Client: How does a nanobody grip a site that mixes acidic side chains with loops rich in glycine and proline? My target is a nuclear transport factor 2 family protein from Actinomycetes.

Target: MTTTSATPTLVELSRKVAELSDRVRELTDRSEISTLVDAYFLSMDRRRFDSETVASLFTPDVTFDFPVGGSDLSDYAEAFGEVFGWYKFTHHVSGNHIVRLDGDRATLRWNAIMVHVHSDATVTARGLEPGARFDTGGVFEAEAVRTADGWRFRRLVLTDEVGWTNGTPPPAGPAL

Starting nanobody: EVQLVESGGGLVQAGGSLRLSCVASGIDLSRSILAWYRQPPGNERDWVATIFLGAPSVADSVKGRFTVSRDNAKNTLYLQMNSLEPEDTATYYCWDFKHRIWGQGTLVTVSS

Structure prediction before any mutation:
């Protein structure tokens, strides 16, 4: 078996390098976006709502549509600081990431399983067993954009596609 | 203006039924976690029922007797209360987790 050319031209090599660079970029983007999802979930479990963590996850103009509130960065730390203060600890798990790339923009969705272990105060107030939980599941949809410092979320939605709960929810929001 | 208004409370004999309504204005309840809480006289507010992304759940103490539901077209949360007992006597409040608002409450009194 013989090939038609034993030595590729500079033009042929440049074309192949460009093709390979585009493929590497696509694979790298998918990996970075999936890591961004998991970094976001980890930030909630670590209760990292500070400006440095926020800047690593979100664009300045990010919007949220969550059942527990928070609409943009102006109220993000307060809304989620309150919510996560109801629990002793949480464990957010993502799966089934589907990423649709379009240049420097992406849309994505994932399944979430969200475990919340009640604070000791809630266990006592509600007469629950120690270690009692409020578990929820749902589907997130998001938009992400490539920035100079990496991929960032620009929009996050906990959809009403499929939702479930198990266990007793936290006692209430703010006092009357 | 954003508000929640409960209605449907009243005096009922033990074994009776009531349906509470919570009507929202200025917000879209379909995108929120919605809940019913109750405050018995002289006690703290207790959880009764929740709808999370369309999935209902109720407290063990009312399981089989109370049903929570939502009508998105009417922007209304419901609590159907059957087989009422004197210990169900309380002011019933609806709560919207997304907007952090309570309704004004509706009193339910169950007589023996």
């Amino acid at each position: 078996m013989t090939t038609t050319s034993a030595t590729p031209t500079l033009v042929e090599l440049s074309r192949k390098v460009a093709e390979l660079s585009d493929r590497v970029r696509e694979l790298t983007d998918r990996s970075e976006i999936s890591t961004l999802v998991d970094a976001y979930f980890l930030s909630m479990d670590r209760r990292r709502f500070d400006s440095e963590t926020v800047a690593s996850l979100f664009t300045p103009d990010v919007t949220f549509d969550f059942p527990v509130g928070g609409s943009d960065l102006s109220d993000y730390a307060e809304a989620f600081g309150e919510v996560f203060g109801w629990y002793k600890f949480t464990h957010h798990v993502s799966g089934n990431h589907i990423v649709r790339l379009d240049g420097d923009r992406a849309t994505l969705r994932w399944n979430a399983i969200m475990v919340h272990v009640h604070s000791d105060a809630t266990v006592t107030a509600r007469g629950l067993e120690p270690g009692a939980r409020f578990d929820t599941g749902g589907v997130f949809e998001a938009e992400a954009v490539r920035t100079a410092d990496g991929w960032r979320f620009r929009r996050l939605v906990l959809t009403d596609e499929v939702g479930w709960t198990n266990g007793t929810p936290p006692p209430a929001g703010p006092a009357l | 203006e954003v508000q929640l208004v409960e209605s449907g409370g009243g005096l009922v004999q033990a074994g009776g039924s009531l349906r509470l309504s919570c009507v929202a204005s200025g917000i879209d309840l379909s995108r929120s976690i919605l809940a019913w809480y109750r405050q018995p006289p002289g006690n703290e507010r207790d959880w009764v029922a929740t709808i999370f992304l369309g999935a209902p759940s109720v407290a063990d103490s009312v399981k089989g007797r109370f049903t929570v539901s939502r009508d998105n077209a009417k922007n209304t949360l419901y609590l159907q209360m059957n087989s009422l007992e004197p210990e169900d006597t309380a002011t019933y409040y609806c709560w919207d987790f997304k907007h952090r608002i309570w309704g004004q409450g509706t009193l339910v009194t169950v007589s023996s």

Consultant: Such loops offer mostly backbone and small nonpolar surfaces. Initially, the binder's Arg31 and Lys98 form salt bridges with target Asp65, its Arg100 pairs with target Glu82, and its framework lies against the target's proline-rich tail. All structures and outcomes here are computational estimates, and none has been measured.

Client: What does the first trial, A55L, do?

Consultant: Predicted affinity is essentially unchanged. In CDR2, Ala55 only grazes the target, whereas leucine packs against target Thr165 and Pro169. The pose shifts and other contacts are traded, perhaps cancelling any gain. The starting design remains the current lead.

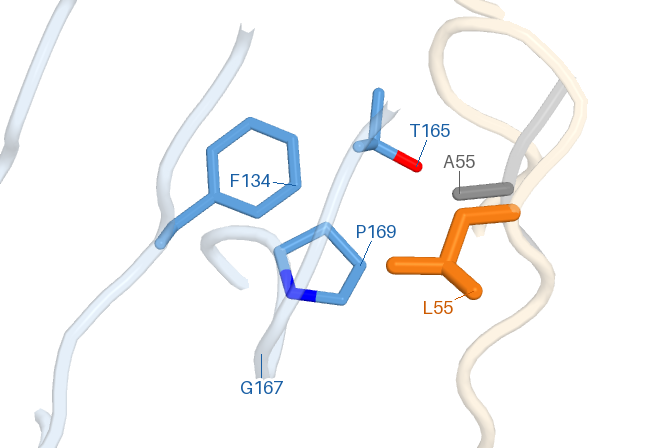
A55L near target Thr165 and Pro169, with the old binder laid onto the new pose, the old side chain gray, the new orange and target residues blue. Dashes in these pictures mark polar contacts in a single prediction; the text follows the consensus of the predictions, so the two can differ.

Client: And K98Y, in CDR3?

Consultant: The modelled interface deteriorates. Tyrosine still rests on target Pro67 and Gly69, but loses lysine's salt bridge to Asp65 and backbone hydrogen bond with Pro67. Packing alone seems insufficient here.

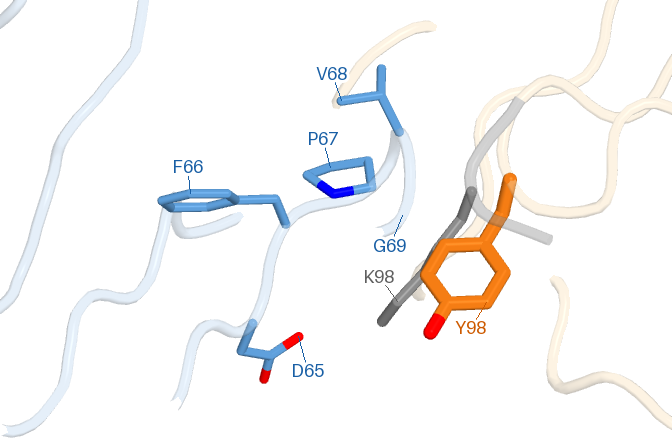
K98Y beside target Asp65, Pro67 and Gly69.

Client: What about A55T?

Consultant: The calculation is indifferent. Threonine adds a hydrogen bond to the backbone of target Gly163, but some packing disappears elsewhere. Alanine stays.

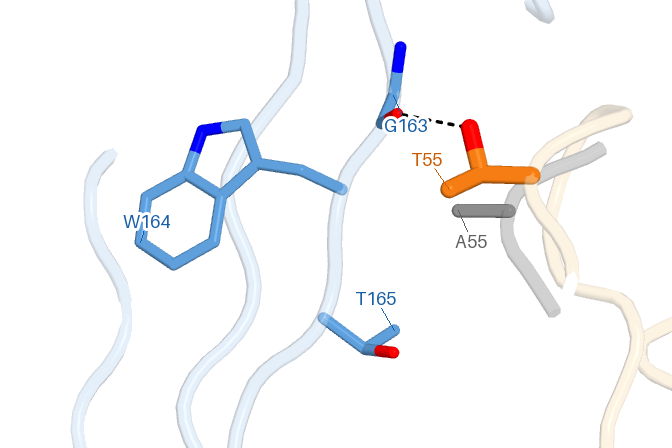
A55T with target Gly163, Trp164 and Thr165.

Client: How does W95T fare?

Consultant: Predicted binding holds level, so the substitution is not kept. In CDR3, Trp95 lies on target Gly173, while threonine meets neighboring Pro174. A smaller residue can apparently maintain contact with the tail.

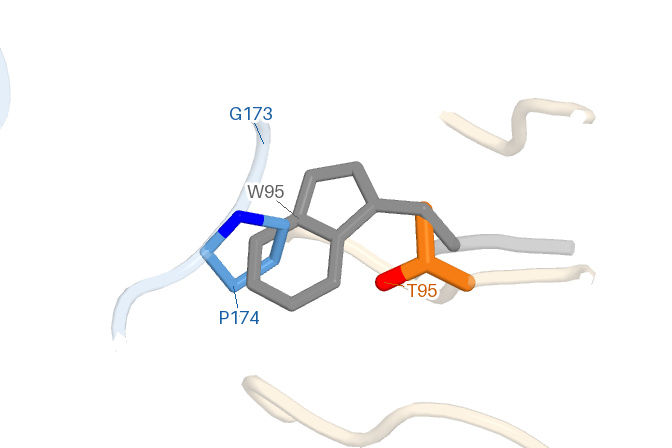
W95T beside target Gly173 and Pro174.

Client: What happens with R31H+S32M+F52Q?

Consultant: Predicted affinity decreases sharply. Previously, CDR1's Arg31 paired with target Asp65, Ser32 brushed target Pro67, and CDR2's Phe52 covered target Thr136 and Thr165. The variant cannot be placed reliably, so its contacts are unknown and no single substitution can be blamed.

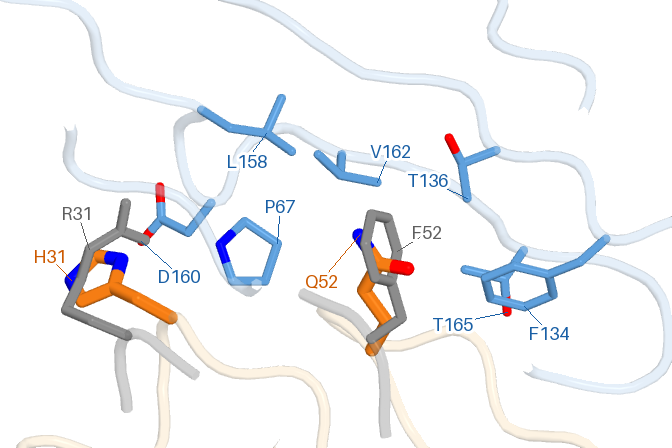
F52Q and R31H among target Pro67, Thr136, Leu158 and Thr165.

Client: And T50D+S57V+R100I?

Consultant: That is strongly disfavored by the calculation. Binder Thr50 and Ser57 hardly reached the target, while CDR3's Arg100 bonded to target Glu82 and the backbone of Val68 and Ala79. Losing arginine is a plausible cause, but the uncertain pose cannot establish it.

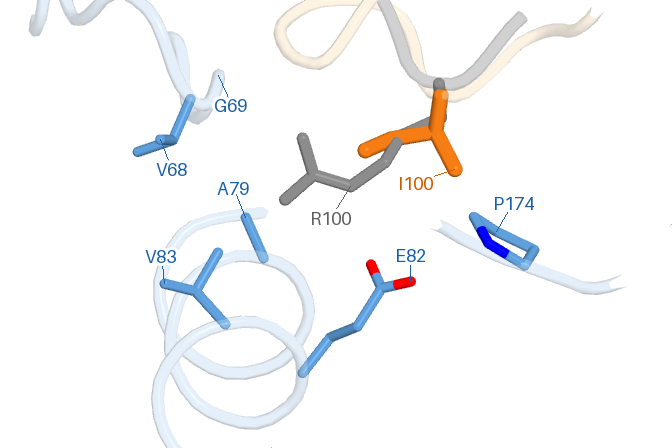
R100I, laid onto the earlier design's pose, near target Val68, Ala79 and Glu82.

Client: What does F52S do alone?

Consultant: It is predicted to impair binding. Serine hydrogen-bonds to target Thr165 but gives up the ring's packing on Thr136 and Thr165. One polar bond probably cannot replace that buried surface.

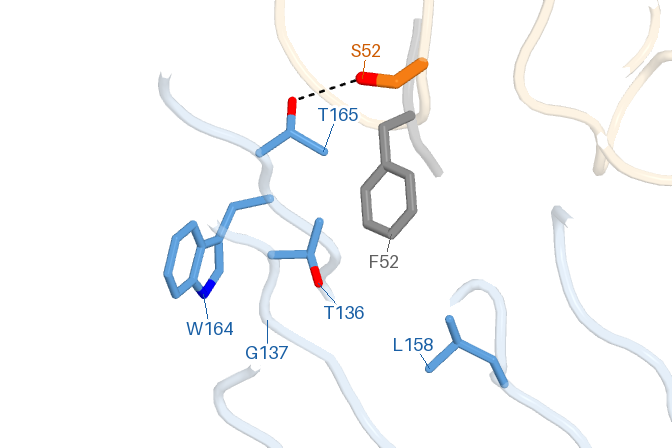
F52S beside target Thr136 and Thr165.

Client: How about L53W+K98S+R100G?

Consultant: The modelled interface deteriorates greatly, leaving no trustworthy pose. Binder Leu53, which sat against target Leu158, Asp160 and Gly163, becomes bulkier, while two positive partners for target Asp65 and Glu82 vanish. These effects cannot be separated.

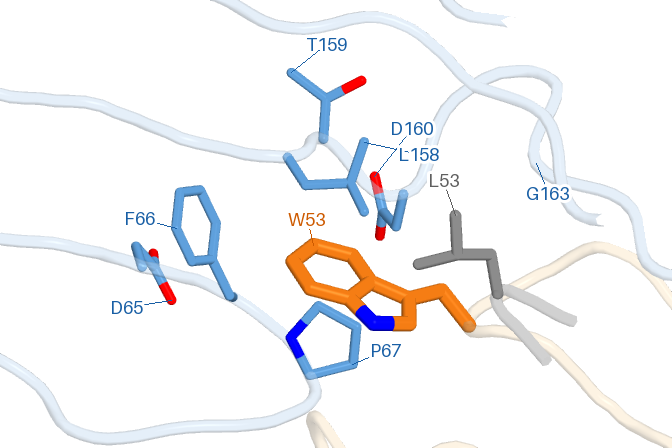
L53W near target Leu158, Asp160 and Gly163.

Client: And R31K+W95Q+K98I?

Consultant: This trial is computed to be highly unfavorable. Binder position 31 keeps its charge, but 95 loses the ring that met target Gly173, and isoleucine at 98 cannot pair with target Asp65. Without a dependable structure, the cause stays open.

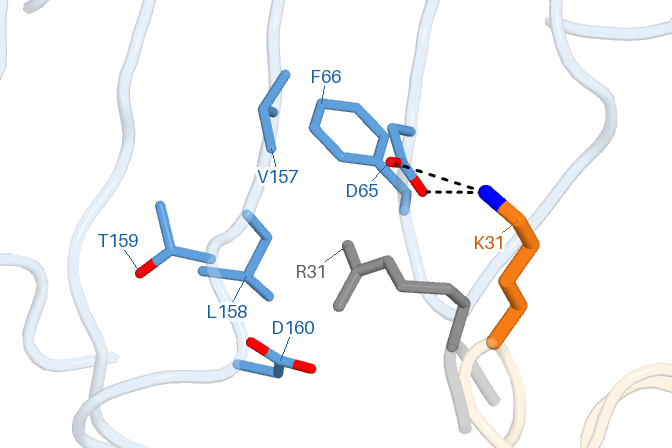
R31K near target Asp65 and Leu158.

Client: What comes of K98N?

Consultant: Predicted affinity decreases. Asparagine hydrogen-bonds to the backbone of target Phe66 and Pro67, but forms no salt bridge with Asp65. Tyrosine lacked that bridge too, suggesting that lysine's charge matters.

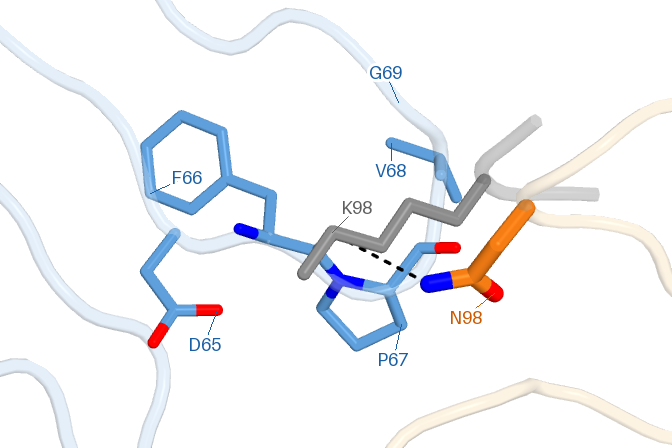
K98N beside target Asp65, Phe66 and Pro67.

Client: And R31H by itself?

Consultant: It is computed to be neutral, and arginine stays. Histidine replaces the salt bridge to target Asp65 with a hydrogen bond, keeps the bond to Leu158's backbone, and packs along Asp65, Phe66 and Pro67. Those contacts may compensate. R31H alone therefore does not explain the loss with R31H+S32M+F52Q.

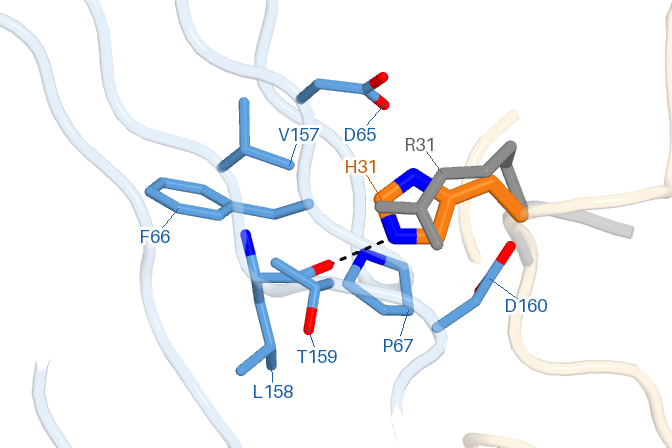
R31H with target Asp65, Phe66, Pro67 and Leu158.

Client: What about F97D, in CDR3?

Consultant: Predicted affinity increases, and this becomes the current lead. Phenylalanine leaned on target Trp86. In a shifted pose, aspartate packs against target Val68 and hydrogen-bonds to Gly69's backbone through both its own backbone and its side chain. Glycine leaves the main chain accessible, which may suit a short polar partner.

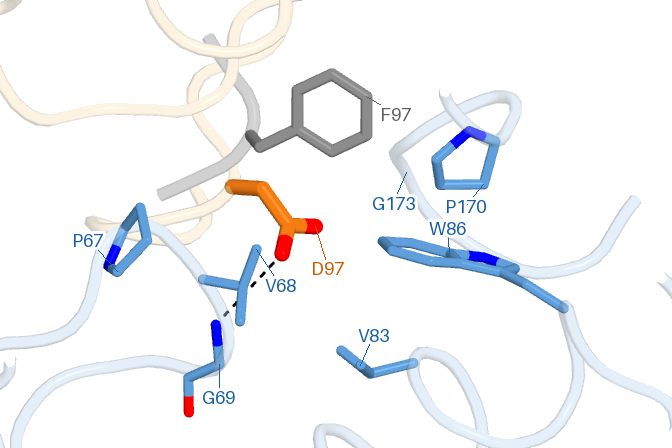
F97D among target Val68, Gly69 and Trp86.

Client: On that background, what does W95N do?

Consultant: The calculation disfavors it. Binder Trp95 now covers target Gly173 and Pro174, whereas asparagine scarcely reaches Ala172. The pose moves, and binder Tyr37 loses packing on the tail. Since threonine kept contact in the earlier background, touching the tail may matter more than aromaticity.

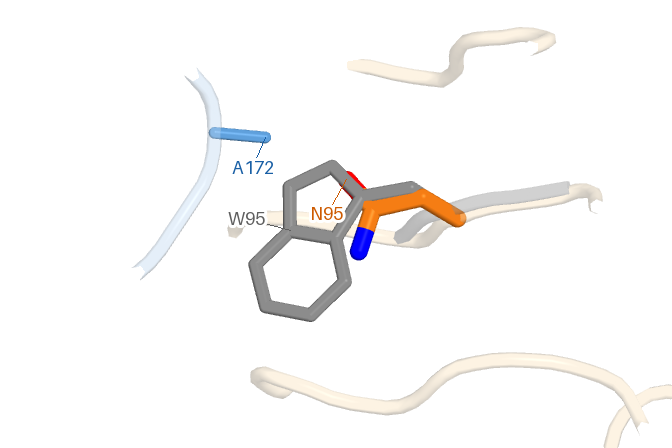
W95N near target Ala172, with the old binder laid onto the new pose.

Client: And P56K, in CDR2?

Consultant: The modelled interface improves, so P56K joins F97D in the current lead. Proline had no consistent contact and lysine only skims target Pro169, so direct contacts do not explain this. Removing proline may let the loop settle: binder Thr50, Phe52 and Ala55 gain packing on target Pro169, Pro67 and Phe134, respectively.

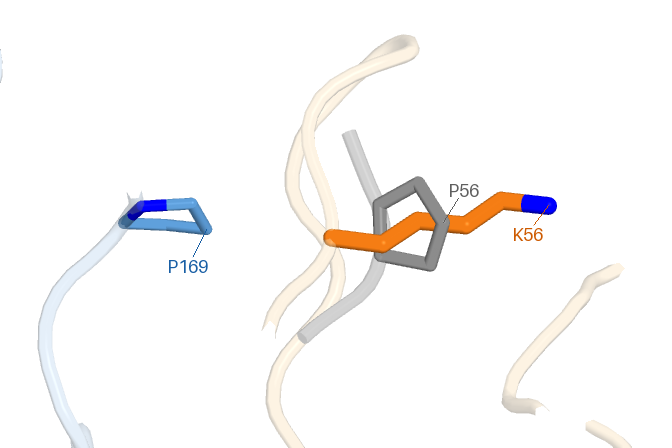
P56K beside target Pro169.

Client: How does I33L+L53Y+S57D turn out?

Consultant: It is predicted to improve binding, and all three are carried forward. In CDR1, Leu33 keeps isoleucine's contacts with target Pro67, Val68 and Ala172, adding Trp86 and Pro170. Binder Asp57 forms a salt bridge with target Arg126, replacing serine's hydrogen bonds to Arg126 and Pro169. Binder position 53 remains marginal, grazing target Asp160 instead of Thr165. Broader packing and charge pairing could both contribute, but neither is isolated.

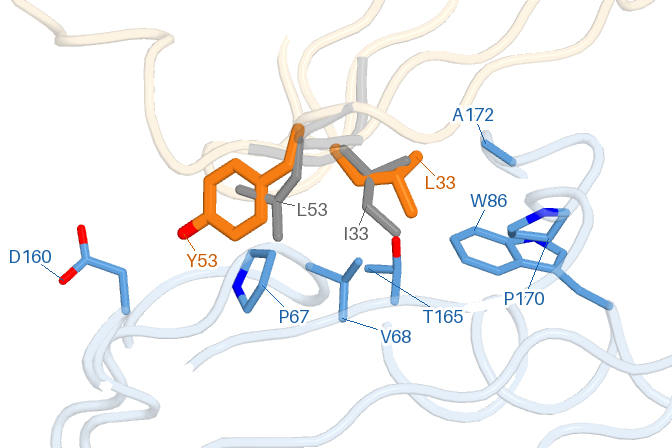
I33L and L53Y with target Val68, Trp86, Asp160 and Pro170.

Client: What about R100T?

Consultant: It is computed to be unfavorable. In the current lead, Arg100 bridges to target Asp75 and Glu82 and lies along Gly69, Gly70 and Ala79. Threonine merely brushes the glycines, probably lacking both the reach and the charge this patch needs.

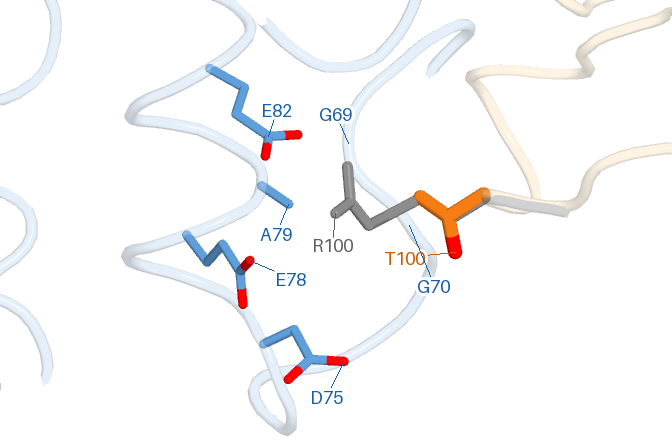
R100T near target Gly69, Gly70, Asp75 and Glu82.

Client: Which design is best overall?

Consultant: The one carrying I33L+L53Y+P56K+S57D+F97D. The calculation favors it greatly over the start, and its interface is predicted with confidence.

Final nanobody: EVQLVESGGGLVQAGGSLRLSCVASGIDLSRSLLAWYRQPPGNERDWVATIFYGAKDVADSVKGRFTVSRDNAKNTLYLQMNSLEPEDTATYYCWDDKHRIWGQGTLVTVSS

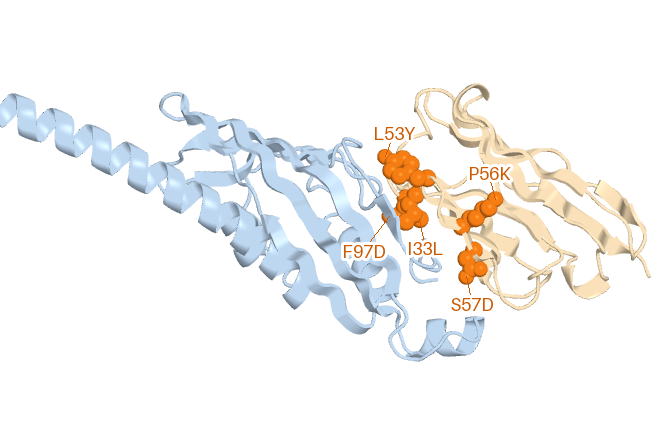
The final complex, with the target pale blue, the binder pale orange and side chains that differ from the start as orange spheres.

Client: So what does this target want from a binder?

Consultant: The predictions favor long, positive side chains at binder positions 98 and 100, facing target Asp65, Asp75 and Glu82. Position 31 also engages Asp65, but accepts histidine as well as arginine. At 97, they favor aspartate, bonded to the backbone of target Gly69.

For packing, they favor a ring at binder 52 and a residue at 95 that stays against the tail, alongside framework Tyr37, Arg45, Trp47 and Trp102. Lysine is preferred to proline at 56, possibly for loop shape. Leucine at 33 and aspartate at 57, opposite target Arg126, are supported only as a group with Tyr53.

The predictions argue against neutral replacements at 98 or 100, and against small polar residues that surrender packing at 52 or 95. An added contact alone, as at 55, need not raise predicted affinity.